User: The target is an SHSP domain-containing protein from Campylobacterota.

Target sequence: MSHKKLMLSLVASLTLSASMYAFGGFTLNLNDELKHNHQLIKEYKDKVQLLEERNKFLLAEKAKNPKLYEEKKLYEESKESYIYRIKLNGAEANKVSFTIKDHFLSIEMNLKSEEKTNSSYYVSSRYFSEIYAIPKNVDESKIKHEVDGDYFVIVMPKNK

Starting minibinder: MIYIRIEARADVEDDDEELAIARALAREAAAVMDRILAEYADEPLGRIRHTRDASLLGRDGEPRRYDIVYRIRVARPGEDLDDDL

Here is the predicted structure of the unmutated complex.
């Protein structure tokens, strides 16, 4: 195993705990690792800057027409129900998994993306799950879900 | 709010090295989730958000850079979770 793998295991240990990524008998090449990480950090910083500039533009456009881009509350409670919203952010609503098990309600989504440049590629994936402890004053058989625009909406009617 | 982050970053030569890292973090994240769910068994309603973000950055002539991050966020009743996930 190359020392670059060992160096990356050390970096991961610093973010979790040293016991998570225990060292074997491998030798560290700190200068090579530092050079590699500085290059990646520079590339990530460029991407962050582009996204920040894009976000400034998006916020300005949102300010011109705030009603069109109104964010809905993610959690609401009324006398009749609890309402939870999850923004889909382009995910297809028919690919959202919705299950109830052991007095927990869960939803799950998977997202993937790919970007290429002239000399590199970037592939990413996201697994997203949100789990709700179902309140005791809710009949689980009456829990329903619906799609409202870019939101997946969970409605938990309260018992009378 | 409780926030737990479990992550690893490595240069990988092949899919087996990537999978070994992914499996190690999946086991740790599953253990954390089990502890959280056990603590919430008799608690009032809250939200538990669990995400895994994995990415692979490739450049010509270099090992691939693999990043994997688990984020587990627990909100109490009435607390909102960040929507930055």

All structures and binding changes here are computed rather than measured, reflecting how a predictive model rates each mutant's interface.

The binder's loop residue Gly46 grazes target Ile131 and Tyr132, and its Ser55, in strand 2, rests against target Tyr122 and Ser124. Would you expect Gly46Ser/Ser55Lys to loosen its hold?

Reply: Yes, the predicted hold loosens sharply. No reliable bound arrangement emerges, and neither mutation can be blamed alone. The starting design remains the incumbent.

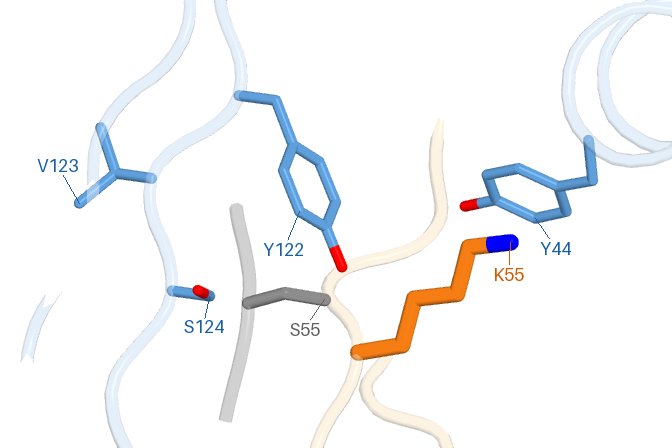
Ser55Lys overlaid on the earlier pose near target Tyr44, Tyr122, Val123 and Ser124, with the old side chain gray, the new orange and target residues blue. The close-ups each come from a single predicted structure, whose polar contacts are dashed; the description keeps to bonds found in a majority of the models.

User: The binder's loop residue Asp60 pairs backbones with target Ser119. Could Asp60Glu boost binding?

Reply: No, predicted binding drops steeply, and the binder cannot be placed with confidence. A backbone contact does not explain this sensitivity to side-chain length.

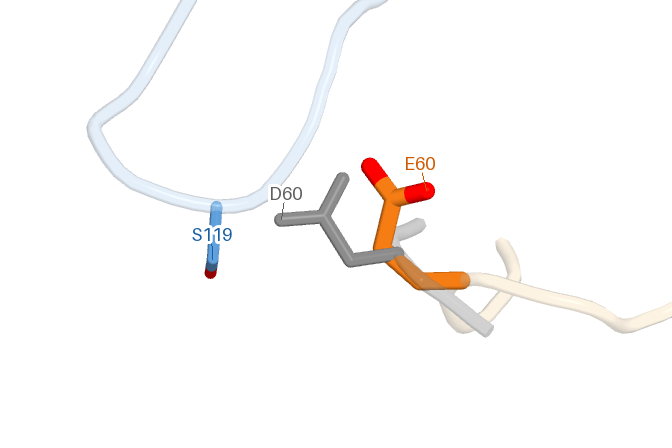
Asp60Glu overlaid on the earlier pose beside target Ser119.

User: Binder Thr51, in strand 2, lies against target Phe128. What happens to affinity with Thr51Ser?

Reply: Predicted affinity falls greatly. The pose shifts, and serine only brushes target Tyr127 and Phe128. Threonine's methyl group probably helps seat the strand against the aromatic ring.

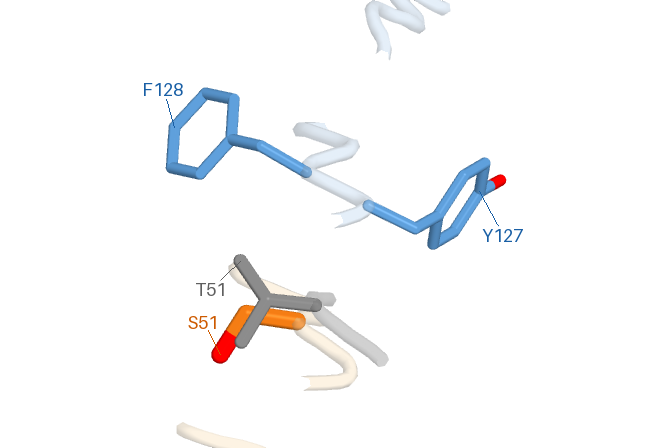
Thr51Ser beside target Tyr127 and Phe128.

User: Binder Asp53, further along, forms a salt bridge with target Arg126. Characterise the effect of Asp53Glu.

Reply: Strongly unfavourable: modelled binding suffers, leaving no dependable pose. The charge is preserved, so the bridge may need aspartate's shorter reach.

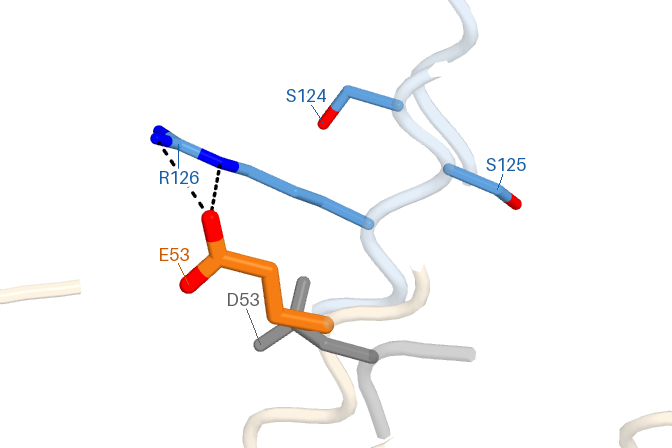
Asp53Glu beside target Ser124, Ser125 and Arg126.

User: Would you expect Gly46Val, at the glycine skimming target Ile131 and Tyr132, to loosen the hold?

Reply: No, the predicted hold tightens, and this mutant becomes the incumbent. Valine itself makes little contact, but the pose shifts, bringing binder Leu37, Pro44 and Leu45 against target Ile131, Pro135 and Tyr82, respectively. It may stiffen the loop in a useful shape.

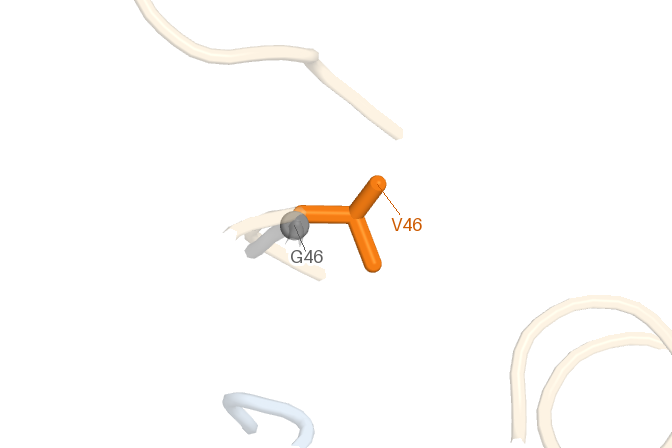
Gly46Val in the binder's loop.

User: Binder Ala26, in helix 1, has no lasting target contact. Its loop residue Leu45 touches target Tyr75, Tyr82, Tyr84 and Pro135, with backbone hydrogen bonds to Tyr84 and Ala133. Could Ala26Gly/Leu45Gly boost binding?

Reply: Yes, it is predicted to, and both mutations join the incumbent. Gly45 keeps only the bond to target Tyr84, while binder Pro44 gains target Tyr82 and binder Arg47 gains target Leu74. A more flexible loop may let these neighbours settle, though neither mutation is tested alone.

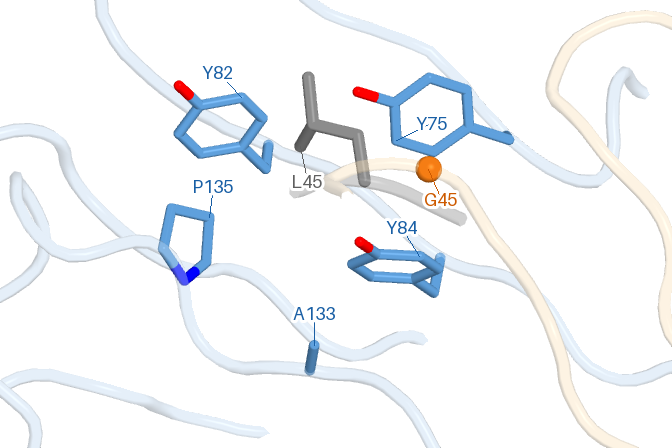
Leu45Gly among target Tyr75, Tyr82, Tyr84, Ala133 and Pro135.

User: Binder Leu57, in strand 2, leans on target Tyr122. What happens to affinity with Leu57Ile?

Reply: Computed affinity holds steady, so the incumbent stays. Isoleucine meets the same ring, presumably offering similar nonpolar surface.

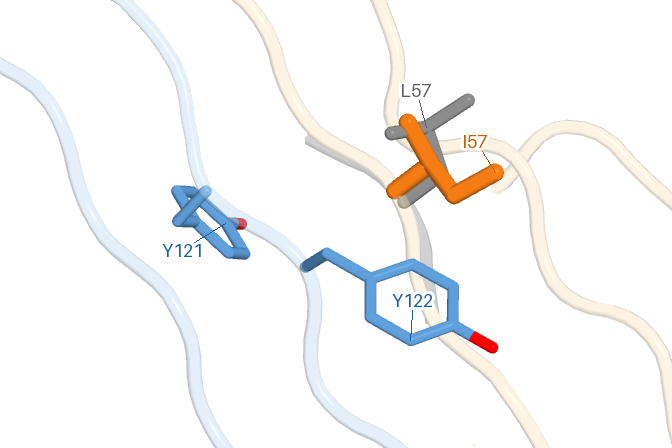
Leu57Ile beside target Tyr121 and Tyr122.

User: Binder Glu7, in strand 1, has no consistent target partner. Characterise the effect of Glu7Ala.

Reply: Neutral: predicted binding is essentially unaltered, and the mutation is not kept. Binder Leu85 picks up target Leu88, but alanine finds no partner, suggesting that position 7 contributes little.

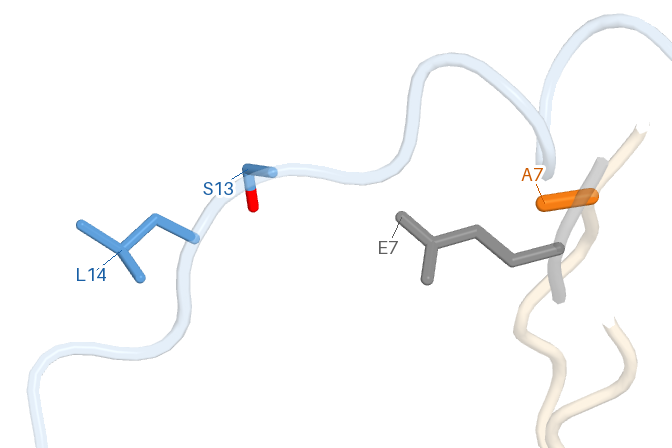
Glu7Ala with target Ser13 and Leu14.

User: Binder Leu37, in helix 1, contacts target Phe104 and Ile131, while the binder's loop residue Arg76 has no stable contact. Would you expect Leu37Val/Arg76Ser to loosen the hold?

Reply: No, the modelled hold is about the same, and the incumbent stands. Valine retains target Phe104 but loses Ile131, and Ser76 stays unengaged. New contacts from the binder's tail to target Lys87 and Leu88 may compensate.

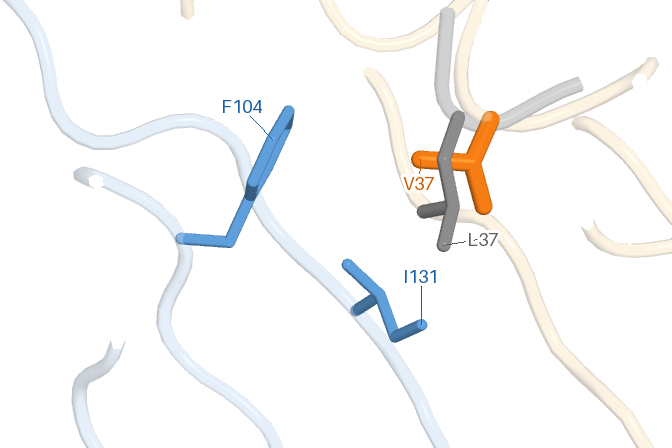
Leu37Val beside target Phe104 and Ile131.

User: Binder Arg59, ending strand 2, lightly touches target Ser119 and Ser120. Could Arg59His boost binding?

Reply: No, binding is expected to stay level, and the incumbent remains. Histidine settles against target Ser120, apparently to little benefit.

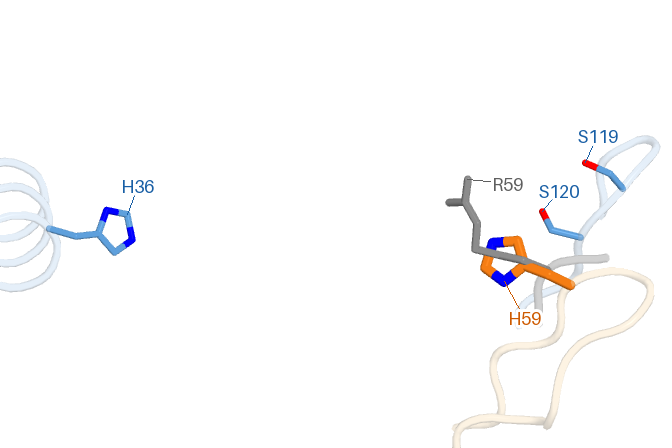
Arg59His near target His36, Ser119 and Ser120.

User: Binder Arg49, in strand 2, lies on target Phe128 and forms a salt bridge with Glu130. What happens to affinity with Arg49Ala?

Reply: Predicted affinity falls. Alanine scarcely reaches target Ser129 and Glu130, and binder Arg47 also loses its packing against that glutamate. The missing charge pair and aromatic contact are plausible causes.

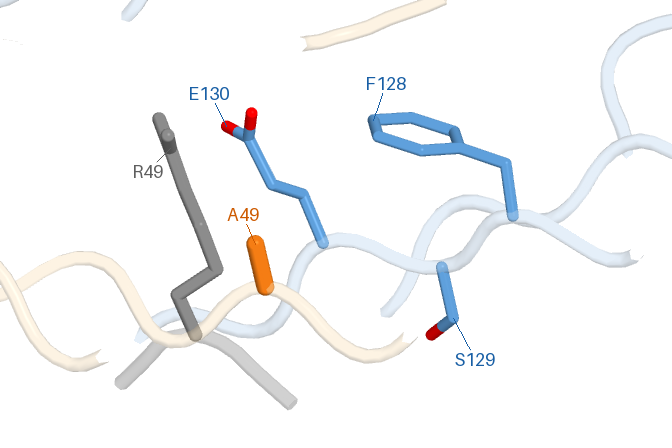
Arg49Ala beside target Phe128, Ser129 and Glu130.

User: Characterise the effect of Arg59Ser, at the arginine that grazes target Ser119 and Ser120.

Reply: Neutral: computed binding hardly moves, so arginine stays. Serine contacts target Ser120, while binder Asp60 loses packing against target Ser119. Position 59 seems tolerant of quite different side chains.

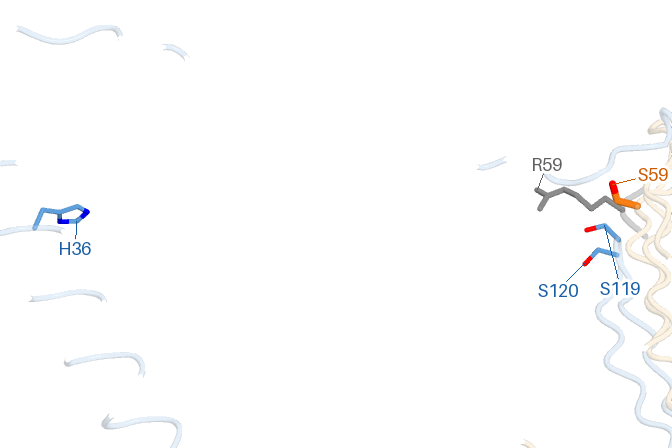
Arg59Ser near target His36, Ser119 and Ser120.

User: Would you expect Leu57His, replacing the leucine against target Tyr122, to loosen the hold?

Reply: No, the predicted hold is effectively unchanged, and leucine stays. Histidine also meets that tyrosine, suggesting that the contact does not require an aliphatic side chain.

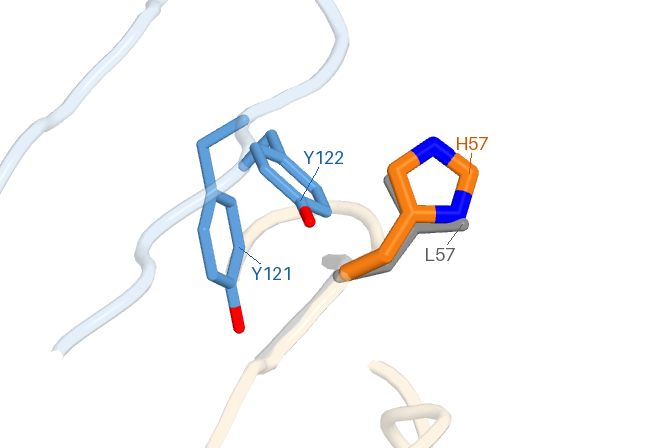
Leu57His beside target Tyr121 and Tyr122.

User: In the incumbent, Thr51 touches target Arg126 and Phe128. Could Thr51Ile boost binding?

Reply: Yes, predicted binding strengthens, making this the incumbent. Isoleucine keeps both partners, and its larger nonpolar surface probably suits the phenyl ring and the arginine's hydrocarbon stem. Elsewhere, binder Asp42 gains a hydrogen bond to the backbone of target Lys136.

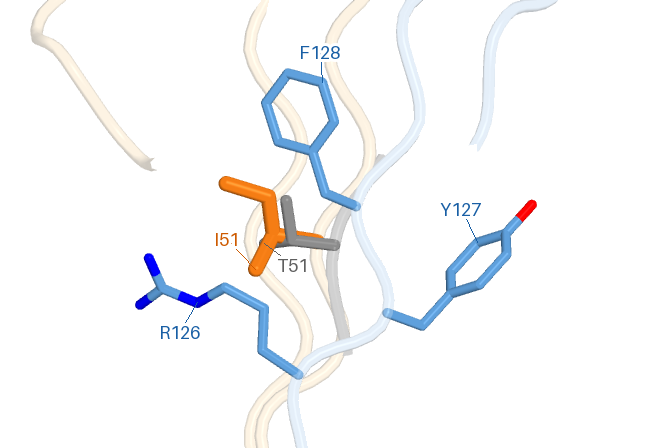
Thr51Ile beside target Arg126, Tyr127 and Phe128.

User: Binder Arg49 engages target Phe128 and Glu130. On the same binder strand, Leu56 rests on target Tyr121 and pairs backbones with Val123. What happens to affinity with Arg49Phe/Leu56Gln?

Reply: Modelled affinity falls. Phenylalanine touches both of arginine's partners but cannot form the salt bridge, while glutamine keeps the backbone bond but loses the tyrosine. Either loss could be responsible.

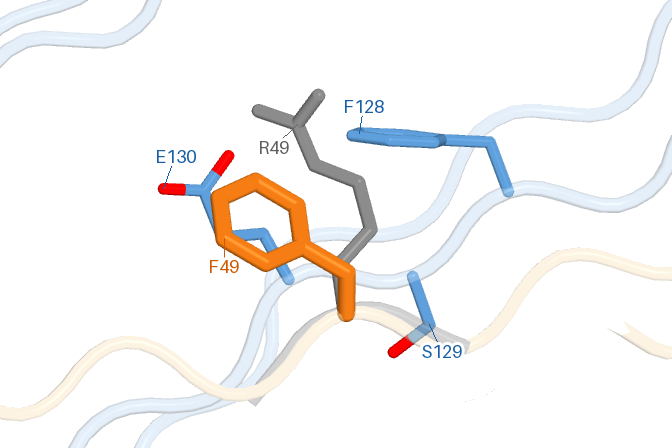
Arg49Phe beside target Phe128, Ser129 and Glu130, with the old binder overlaid on the new pose.

User: Binder Val46 only brushes target Tyr84, Ile131 and Tyr132. Characterise the effect of Val46Asp.

Reply: Very unfavourable: predicted binding suffers badly. Aspartate makes the same faint contacts, but the pose shifts and binder Leu37 leaves target Phe104 and Ile131. A charge may be poorly accommodated beside this largely nonpolar patch.

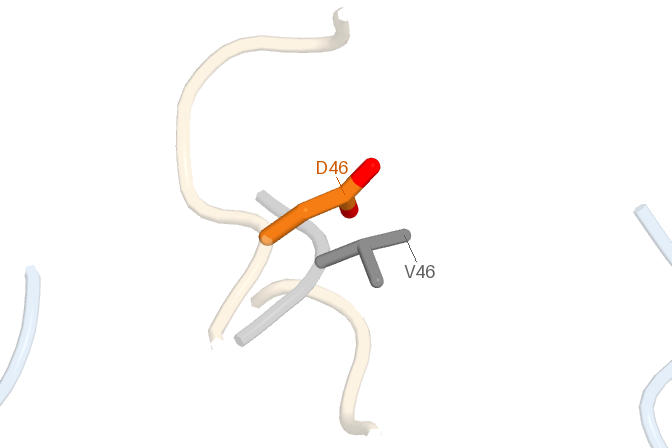
Val46Asp, with the old binder overlaid on the new pose.

User: Binder Ile51 sits against target Arg126 and Phe128. The binder's terminal Leu85 nestles against target Leu88, Met109 and Phe128, its backbone hydrogen-bonded to Asn89. Would you expect Ile51Thr/Leu85Arg to loosen the hold?

Reply: Yes, the predicted hold loosens. Threonine keeps both partners, but arginine merely grazes target Asn89. Undoing the earlier gain at position 51 probably contributes, so the tail's share is uncertain.

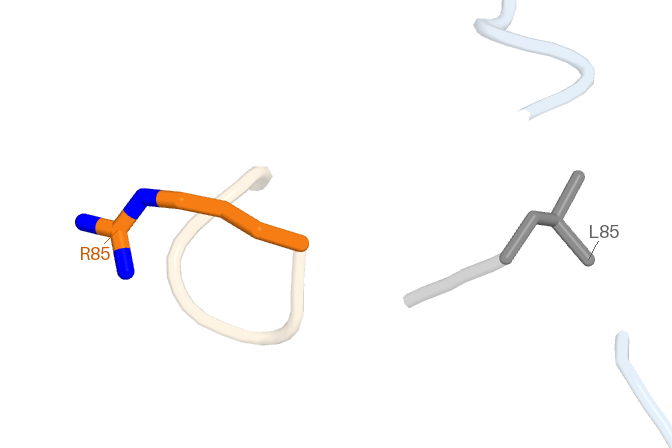
Leu85Arg, with the old binder overlaid on the new pose.

User: Which design comes out best, and what does this target want from a binder?

Reply: The best carries Ala26Gly/Leu45Gly/Gly46Val/Thr51Ile. Its interface is confidently modelled, and it is predicted to bind far better than the start.

Its sequence: MIYIRIEARADVEDDDEELAIARALGREAAAVMDRILAEYADEPGVRIRHIRDASLLGRDGEPRRYDIVYRIRVARPGEDLDDDL

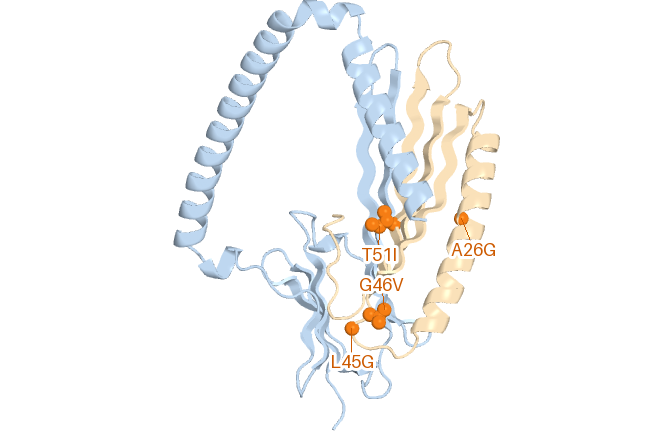
The final complex, with the target pale blue, the binder pale orange and side chains that differ from the start as orange spheres.

The predictions favour a binder whose residues 48 to 60 pair backbones with the target from Ile131 back to Ser119. Along that stretch, they prefer arginine at 49 for target Glu130, nonpolar isoleucine at 51 for target Phe128 and Arg126, and short, acidic aspartate at 53 for that same arginine. They also favour keeping binder Asp60 and, on the weaker evidence of paired mutations, Ser55, Leu56 and Leu85.

In the binder's preceding loop they favour valine at 46, while glycine at 45 is supported only together with Gly26. Binder positions 7, 57 and 59 tolerate the substitutions tried. The predictions argue against aspartate at 46, removing the arginine at 49, shrinking the side chain at 51, or lengthening the aspartates at 53 and 60.